# Substitutions in a nanobody against a cellobiose-specific PTS IIB component

The target is the cellobiose-specific IIB component of the PTS system from Bacillaceae.

Target sequence: MKRILLACSAGMSTSMVVSKMKKAAETLGEEYYIYAIPEGAIEEELQAHHDEVVVIMLGPQVRFARRATEKRAAPYGIPVDVMDVRLYGTADGEKLLQKALQLAKQRQ

Starting nanobody, numbered sequentially along the chain: EVKLVESGGGLVQPGGSLRLSCAASGSTSSIFIMGWYRQTPGKQRDLVADIDKDGYTMYGDSVKGRFTISRDNTKNTVYLQMNSLKPEDTAVYYCYGMTRPGVLYWGQGTQVTVSS

Predicted structure:
């Protein structure tokens, strides 16, 4: 099962984003495991699940970690991006999912 | 309960400069990210620039190299220096702030018009 990994520092907005992205994924007809972990847990998560993770989306609150996360994900070809502040703050799951899938398709 | 007030918008010729200010009041210690989005009629708001309390900045691709965001922590104010302005920079510029939990606040907007 393909994984869409969200990484954040925590917060109710992140839980809402995951819920809204799951709802949007149901209309696409493909199964995705969409979940969030603390930013500090990314390296262990990639060691365990890099074959399944297709994209990493960082919450705006942990955007300082973008470069380091890109380096950790680079050996696996996993794209990394920071969620748009407006989309994150309004929990726009449909547009966040569309962006995540666009990035996942750019893997090579 | 944060209030954001923009100032500094107006009419300017192509190639000119403007400086926008956004002053935050209320529970300002809770604001982590401050910056601007802009909106042209019929389109969604696009990121212009923002800066967090740690000094990390982000810029929209179309403004990189021309716009500079800065923050004065003592005044709870962010500034956007807009240089080399182009007609496509014409928009309503909205100040925004986001708390660490992710709560968004928006200002009322200030019009910037770049036209000869």
């Amino acid at each position: 099962m393909k994984r869409i990994l969200l990484a954040c520092s925590a917060g109710m907005s992140t839980s809402m984003v995951v819920s809204k992205m799951k709802k949007a994924a149901e209309t696409l007809g493909e199964e995705y495991y969409i979940y969030a972990i603390p930013e500090g847990a990314i390296e262990e998560e990639l060691q365990a699940h890099h074959d399944e993770v297709v994209v990493i989306m960082l919450g705006p609150q942990v955007r300082f970690a973008r470069r380091a996360t890109e380096k950790r994900a680079a050996p696996y070809g996993i794209p990394v991006d920071v969620m748009d502040v407006r989309l994150y703050g309004t929990a726009d799951g449909e547009k966040l999912l569309q962006k995540a899938l666009q990035l996942a398709k750019q893997r090579q | 309960e944060v209030k954001l007030v923009e100032s500094g918008g107006g009419l300017v010729q192509p190639g000119g400069s403007l400086r926008l200010s956004c002053a935050a009041s209320g529970s300002t210690s809770s604001i982590f990210i401050m910056g601007w989005y802009r909106q042209t009629p019929g389109k969604q708001r696009d990121l212009v620039a923002d800066i967090d309390k740690d000094g990390y900045t982000m810029y929209g691709d179309s403004v990189k190299g021309r716009f500079t965001i800065s923050r004065d922590n003592t005044k709870n104010t962010v500034y956007l220096q807009m240089n080399s302005l182009k007609p496509e920079d014409t928009a309503v510029y909205y100040c925004y702030g986001m708390t660490r939990p992710g709560v968004l606040y928006w200002g009322q907007g200030t019009q910037v018009t770049v036209s000869s």

All structures and binding outcomes described here are computational predictions, and none has been measured.

## Round 1: I51V, R100Q and L104F

In the binder's CDR2, I51 only grazes target R63. In CDR3, R100 makes a backbone hydrogen bond to target Q61, and L104 rests against target V85, R86 and G89. Together the substitutions are predicted to impair binding, so the starting design stays. The variant cannot be placed reliably on the target, leaving no contacts to explain the loss.

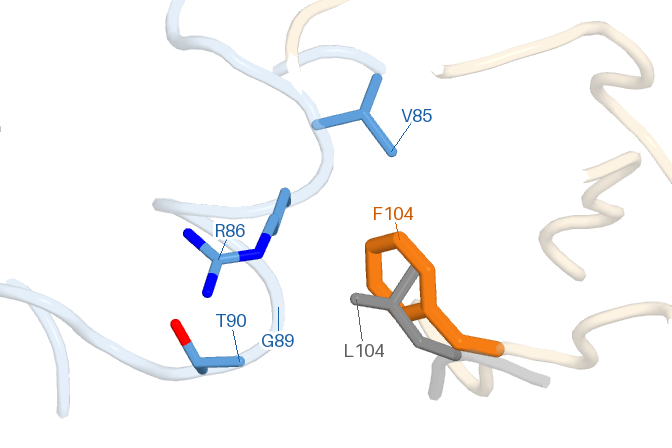
L104F beside target V85, R86, G89 and T90, with the old side chain gray, the new one orange and target residues blue. Each close-up shows one of several predicted models, with close polar atoms joined by dashes; the description keeps to bonds found in a majority of the models.

## Round 2: I51Y, D52Y and M58V

These CDR2 positions all meet target R63: I51 marginally, D52 through a salt bridge and M58 through packing. The result is a predicted loss, and the variant is dropped. No dependable bound structure emerges. Removing a negative charge beside the arginine may contribute, as may the bulk of the tyrosines.

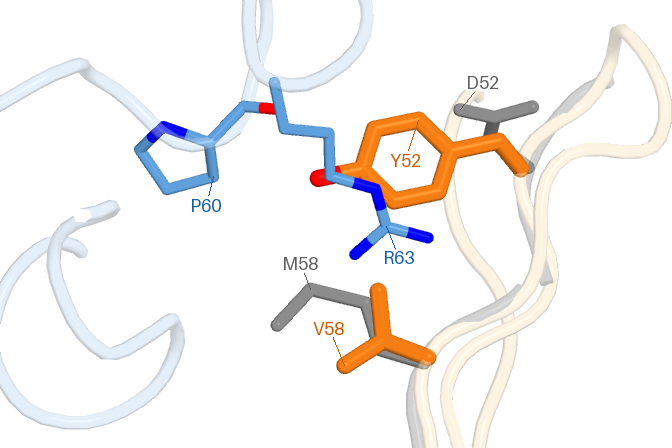
D52Y and M58V near target P60 and R63, with the variant overlaid on the earlier pose.

## Round 3: M98F

M98 in CDR3 lies against target P60, V85 and Y88. Phenylalanine here is predicted to improve binding, making this the best design so far. F98 keeps those contacts and also reaches target Q61. An aromatic ring plausibly suits this largely nonpolar patch, at least with the present neighboring side chains.

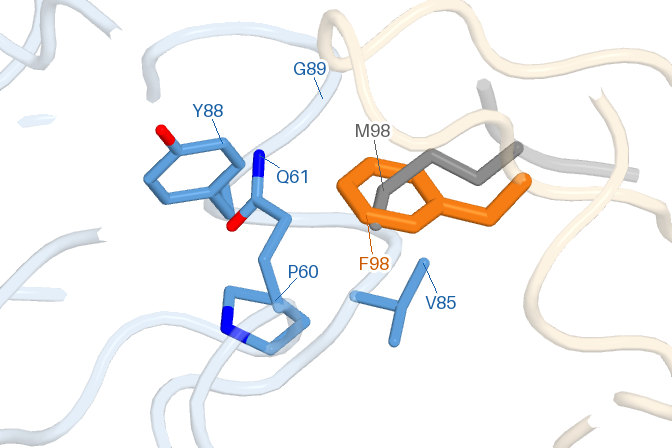
M98F among target P60, Q61, V85, Y88 and G89.

## Round 4: S30I, Y56F and F98M

S30 in CDR1 has no consistent target contact. Y56 in CDR2 leans on target R63 and makes a backbone hydrogen bond to it, while binder F98 covers target P60, Q61, V85 and Y88. The combination is predicted to be strongly deleterious and is discarded. Its binding mode is uncertain. F98M reverses the previous gain, but its share of the loss cannot be separated from the others.

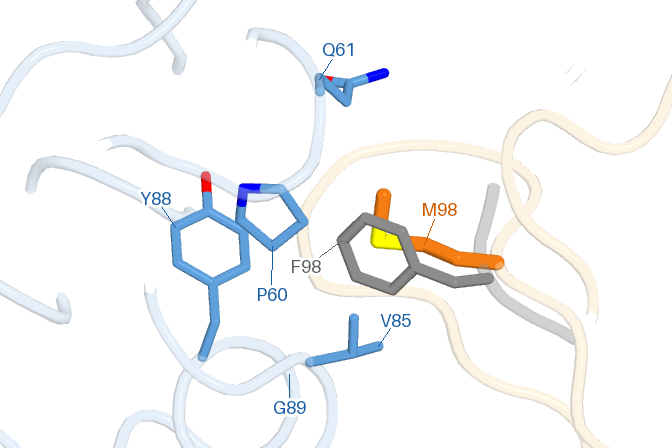
F98M beside target P60, Q61, V85 and Y88.

## Round 5: I33L, D50L and Y56I

I33 in CDR1 contacts target P60 and R63. In CDR2, D50 forms a salt bridge with that arginine, and Y56 adds packing and a backbone hydrogen bond. A large predicted loss follows, so the M98F design stands. The variant has no reliable placement. Leucine resembles aspartate in shape but lacks its charge, making the missing salt bridge one plausible cause.

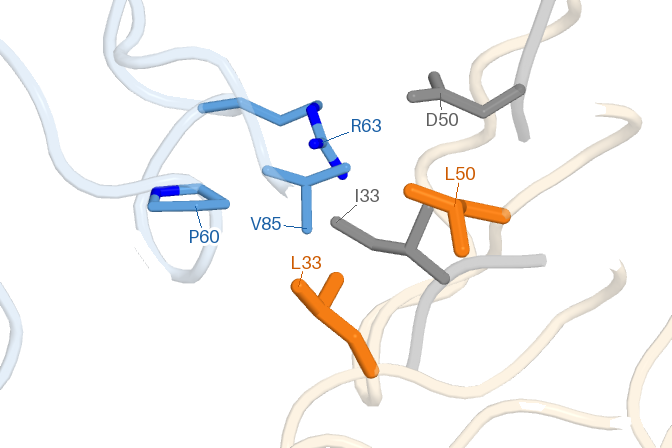
I33L and D50L near target P60, R63 and V85.

## Round 6: F32N, Y96W and L104E

F32 in CDR1 sits against target Q61. In CDR3, Y96 meets target V85, and L104 now only brushes target V85, R86 and G89. This set is predicted to impair binding severely and is not kept. Its contacts cannot be assigned. Crowding by tryptophan and the exchange of nonpolar side chains for polar ones are both possible reasons.

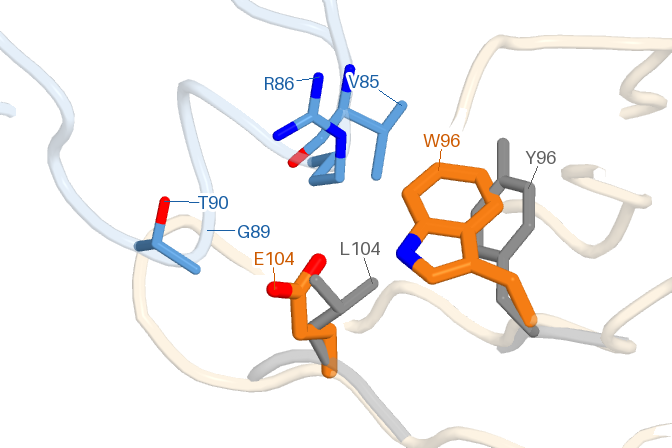
L104E and Y96W, superimposed on the earlier pose, with target V85, R86, G89 and T90.

## Round 7: Y56F, Y96V and F98M

Binder Y56 holds target R63 through packing and a backbone hydrogen bond, Y96 touches target V85, and F98 spans target P60, Q61, V85 and Y88. The outcome is a large predicted gain, and all three substitutions enter the best design so far.

F56 retains the interactions with target R63 and adds target F64. M98 covers the same residues as F98, while V96 makes no persistent contact. Elsewhere in the binder, I33 trades target R63 for V85, P101 regains a backbone hydrogen bond to target S13, and D52 loses its salt bridge to target R63.

Round 4 also contains Y56F and F98M, so the contrast points to a benefit from Y96V, a penalty from S30I, or both. A smaller residue at position 96 may let the surrounding surface settle against the target.

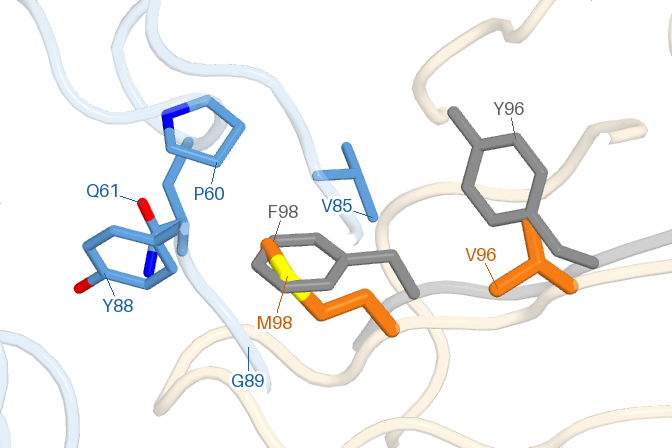
F98M and Y96V with target P60, Q61, V85, Y88 and G89.

## Round 8: D50S, M58I and R100K

Binder D50 pairs with target R63, M58 now lies against target V82, and R100 makes its backbone hydrogen bond to target Q61. Predicted binding falls sharply, and the round 7 design is retained. No trustworthy complex is obtained. M58I stays nonpolar and R100K stays positive, so suspicion falls on the charge lost in D50S, although this round does not isolate it.

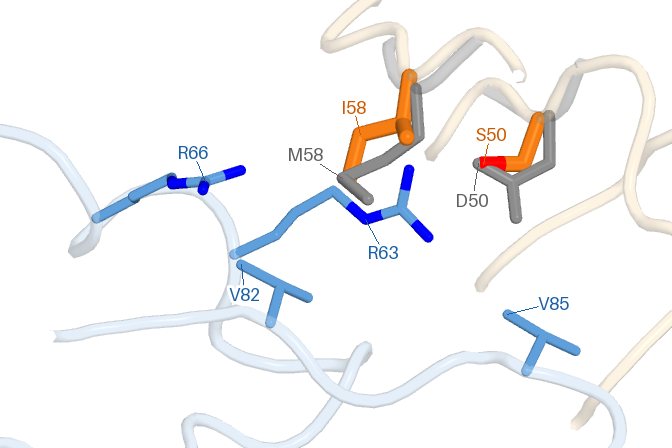
M58I and D50S, laid onto the earlier pose, near target R63, R66, V82 and V85.

## Round 9: F32H

The ring of F32 in CDR1 rests on target Q61. Histidine is predicted to be deleterious, so phenylalanine stays. H32 still touches target Q61, and binder I33 even recovers its contact with target R63, so the contacts do not explain the loss. A smaller, more polar ring may simply pack less well.

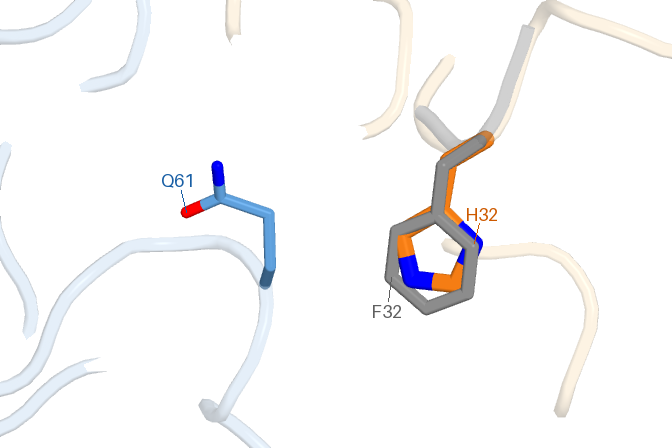
F32H next to target Q61.

## Round 10: M58E

M58 in CDR2 makes a nonpolar contact with target V82. Its replacement brings a large predicted loss and is not adopted. E58 leaves the valine for a salt bridge with target R66. Binder D52 recovers its bridge to target R63, while F56 stops packing against that arginine. The added ion pairs apparently do not repay the lost packing and the cost of partly desolvating another carboxylate.

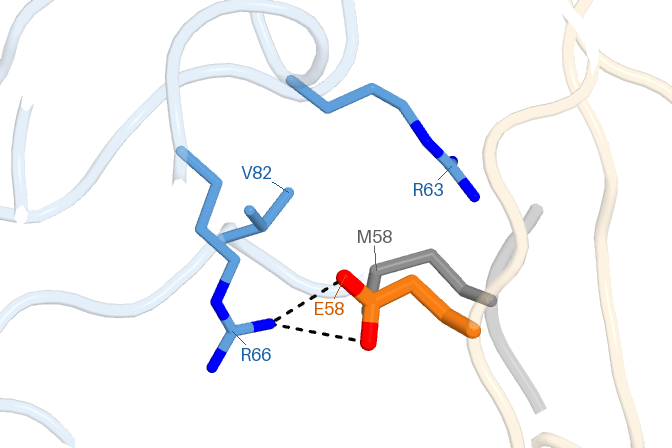
M58E with target R63, R66 and V82.

## Round 11: P101A

P101 in CDR3 makes a backbone hydrogen bond to target S13. Alanine is predicted to be beneficial and joins the best design so far. A101 loses that bond and only skims target M12 and Q61, so direct contacts do not account for the gain. Releasing proline's constraint on the backbone may allow a more favorable loop conformation.

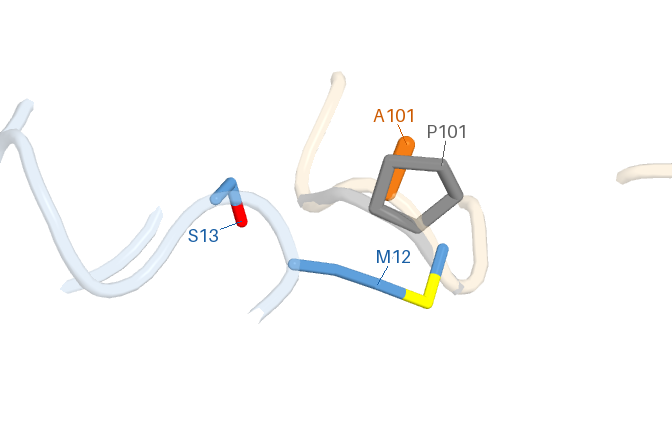
P101A beside target M12 and S13.

## Round 12: D50E, M58W and A101M

Binder D50 bridges to target R63, M58 contacts target V82, and A101 lightly touches target M12 and Q61. Enlarging all three is predicted to impair binding greatly, and none is carried forward. The bound arrangement is unresolved. Glutamate preserves the charge but may misplace it, and either of the other side chains could crowd the interface.

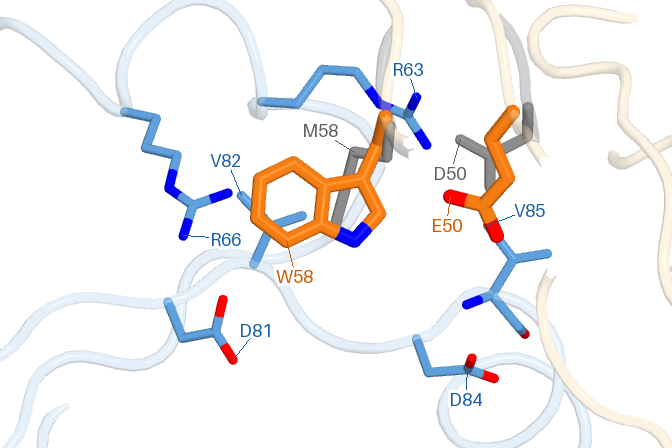
D50E and M58W, overlaid on the earlier pose, near target R63, R66, V82 and V85.

## Round 13: F32Y, I33L and D50K

In CDR1, F32 meets target Q61 and I33 fits against target P60, R63 and V85. D50 in CDR2 supplies the salt bridge to target R63. The variant shows a large predicted loss and is set aside. Although it cannot be positioned with confidence, repulsion between the new lysine and the target arginine is a likely contributor.

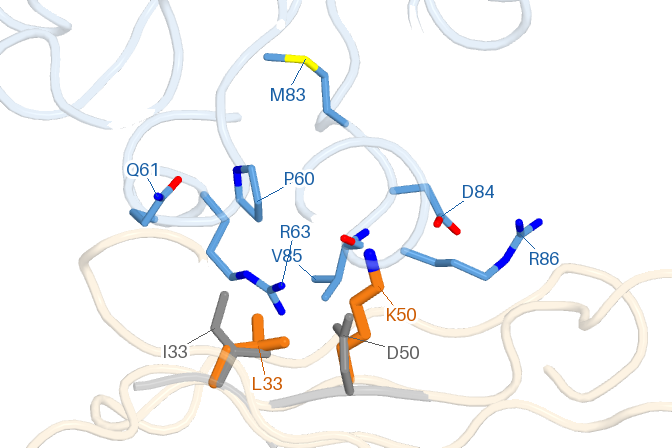
I33L and D50K, placed on the earlier pose, with target P60, Q61, R63 and V85.

## Round 14: L104R

L104 in CDR3 lies over target G89. This single substitution is predicted to be strongly deleterious, so leucine remains. No credible binding mode is found. Glycine leaves a shallow surface that leucine can cover, whereas a long, positive side chain may fit poorly and be repelled by nearby target R86.

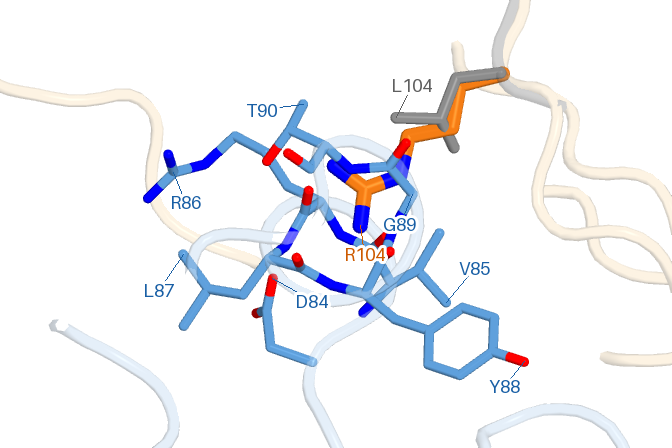
L104R, superimposed on the earlier pose, beside target V85, R86, G89 and T90.

## Round 15: G102K

G102 in CDR3 makes only glancing contact with target Q61, Y88 and G89. Lysine produces a large predicted loss and is rejected. K102 does pack against target Y88, so the cost seems to lie elsewhere. The loop may need glycine's small size or backbone freedom, or the site may accommodate a charge poorly.

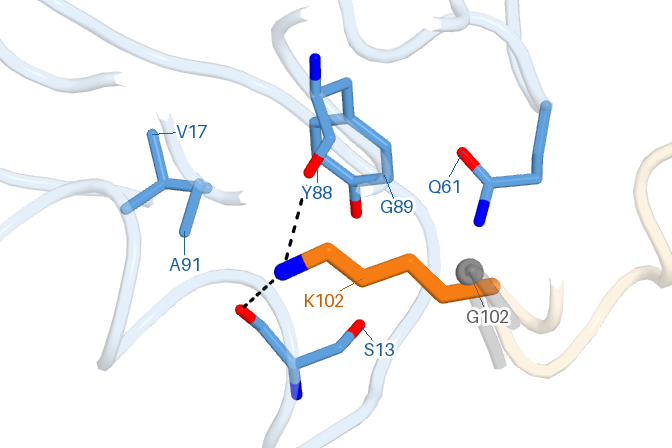
G102K among target S13, Q61, Y88 and G89.

## Round 16: I33V, D50Y and I51T

Binder I33 touches target P60, R63 and V85, while D50 forms an ion pair with that arginine and I51 just reaches it. These substitutions are predicted to impair binding markedly, leaving the best design so far unchanged. New contacts cannot be established. Tyrosine removes a charge and adds bulk, and valine shortens a packing side chain, so either may disturb the fit around target R63.

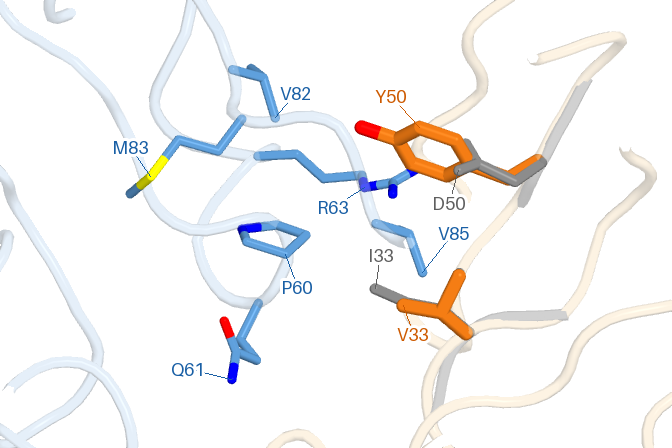
D50Y and I33V, laid onto the earlier pose, near target P60, R63, V82 and V85.

## Round 17: T57N, G102R and L104T

T57 in CDR2 grazes target R63. In CDR3, G102 brushes target Q61, Y88 and G89, and L104 covers target G89. A large predicted loss rules out the combination, which has no well-defined position on the target. The result echoes the single substitutions at binder positions 102 and 104, without showing which change matters most here.

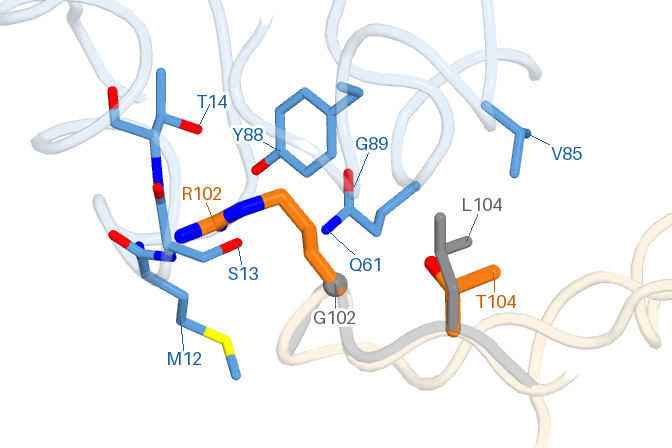
G102R and L104T, overlaid on the earlier pose, with target S13, Q61, Y88 and G89.

## Round 18: D50S, R100M and L104I

Binder D50 pairs with target R63, R100 has a backbone hydrogen bond to target Q61, and L104 rests on target G89. The set is predicted to be highly deleterious and is dropped. The modelled complex is too uncertain to interpret. D50S also appears in round 8, which makes the lost salt bridge a shared suspect.

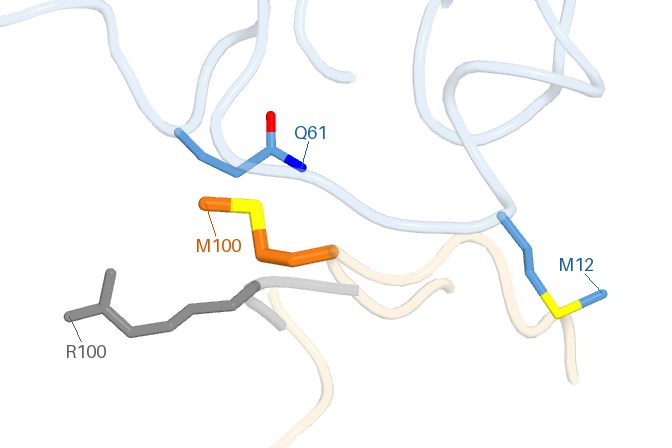
R100M near target M12 and Q61.

## Round 19: A101Q

A101 in CDR3 has only faint contact with target M12 and Q61. Glutamine is predicted to be about neutral, and alanine is kept. Q101 restores the backbone hydrogen bond to target S13 with no evident net benefit. This fits the inference that the gain in round 11 comes from removing proline.

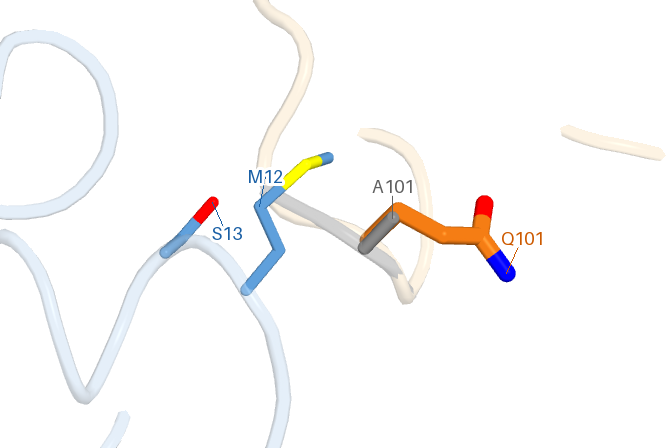
A101Q beside target M12 and S13.

## The final design: Y56F, Y96V and P101A

The best design overall comes from round 11 and shows a large predicted gain over the start. It carries Y56F, Y96V and P101A, with position 98 returned to methionine.

Final sequence: EVKLVESGGGLVQPGGSLRLSCAASGSTSSIFIMGWYRQTPGKQRDLVADIDKDGFTMYGDSVKGRFTISRDNTKNTVYLQMNSLKPEDTAVYYCVGMTRAGVLYWGQGTQVTVSS

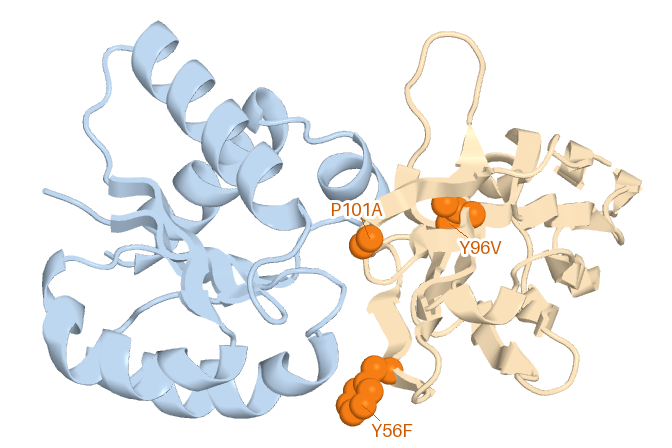
The final complex, with the target pale blue, the binder pale orange and the side chains from Y56F, Y96V and P101A as orange spheres.

## What the predictions favor against this target

Around target R63, the predictions favor an acidic partner among nonpolar side chains. Binder D50 supplies the salt bridge, while I33, D52 and F56 lie against the arginine, and F56 also reaches target F64. Every variant replacing D50 gives a large predicted loss, though each carries other substitutions too.

Nonpolar packing is favored elsewhere: binder F32 on target Q61, M58 on target V82, M98 on target P60, Q61, V85 and Y88, and L104 on target G89. Binder R100 adds a backbone hydrogen bond to target Q61. In the model, framework residues Y37, Q44, R45 and W106 gather around target R86, with Y37 also hydrogen bonding to target D84 and Q44 to target K95, but no round tests them.

In CDR3, the predictions favor alanine or glutamine over proline at 101, glycine at 102 and, less certainly, a small residue at 96. They argue against histidine at binder position 32 and strongly against glutamate at 58, lysine at 102 and arginine at 104. The favored binder preserves its packing and its existing ion pair, and avoids trading nonpolar contact for a new charge, even one that finds a salt bridge.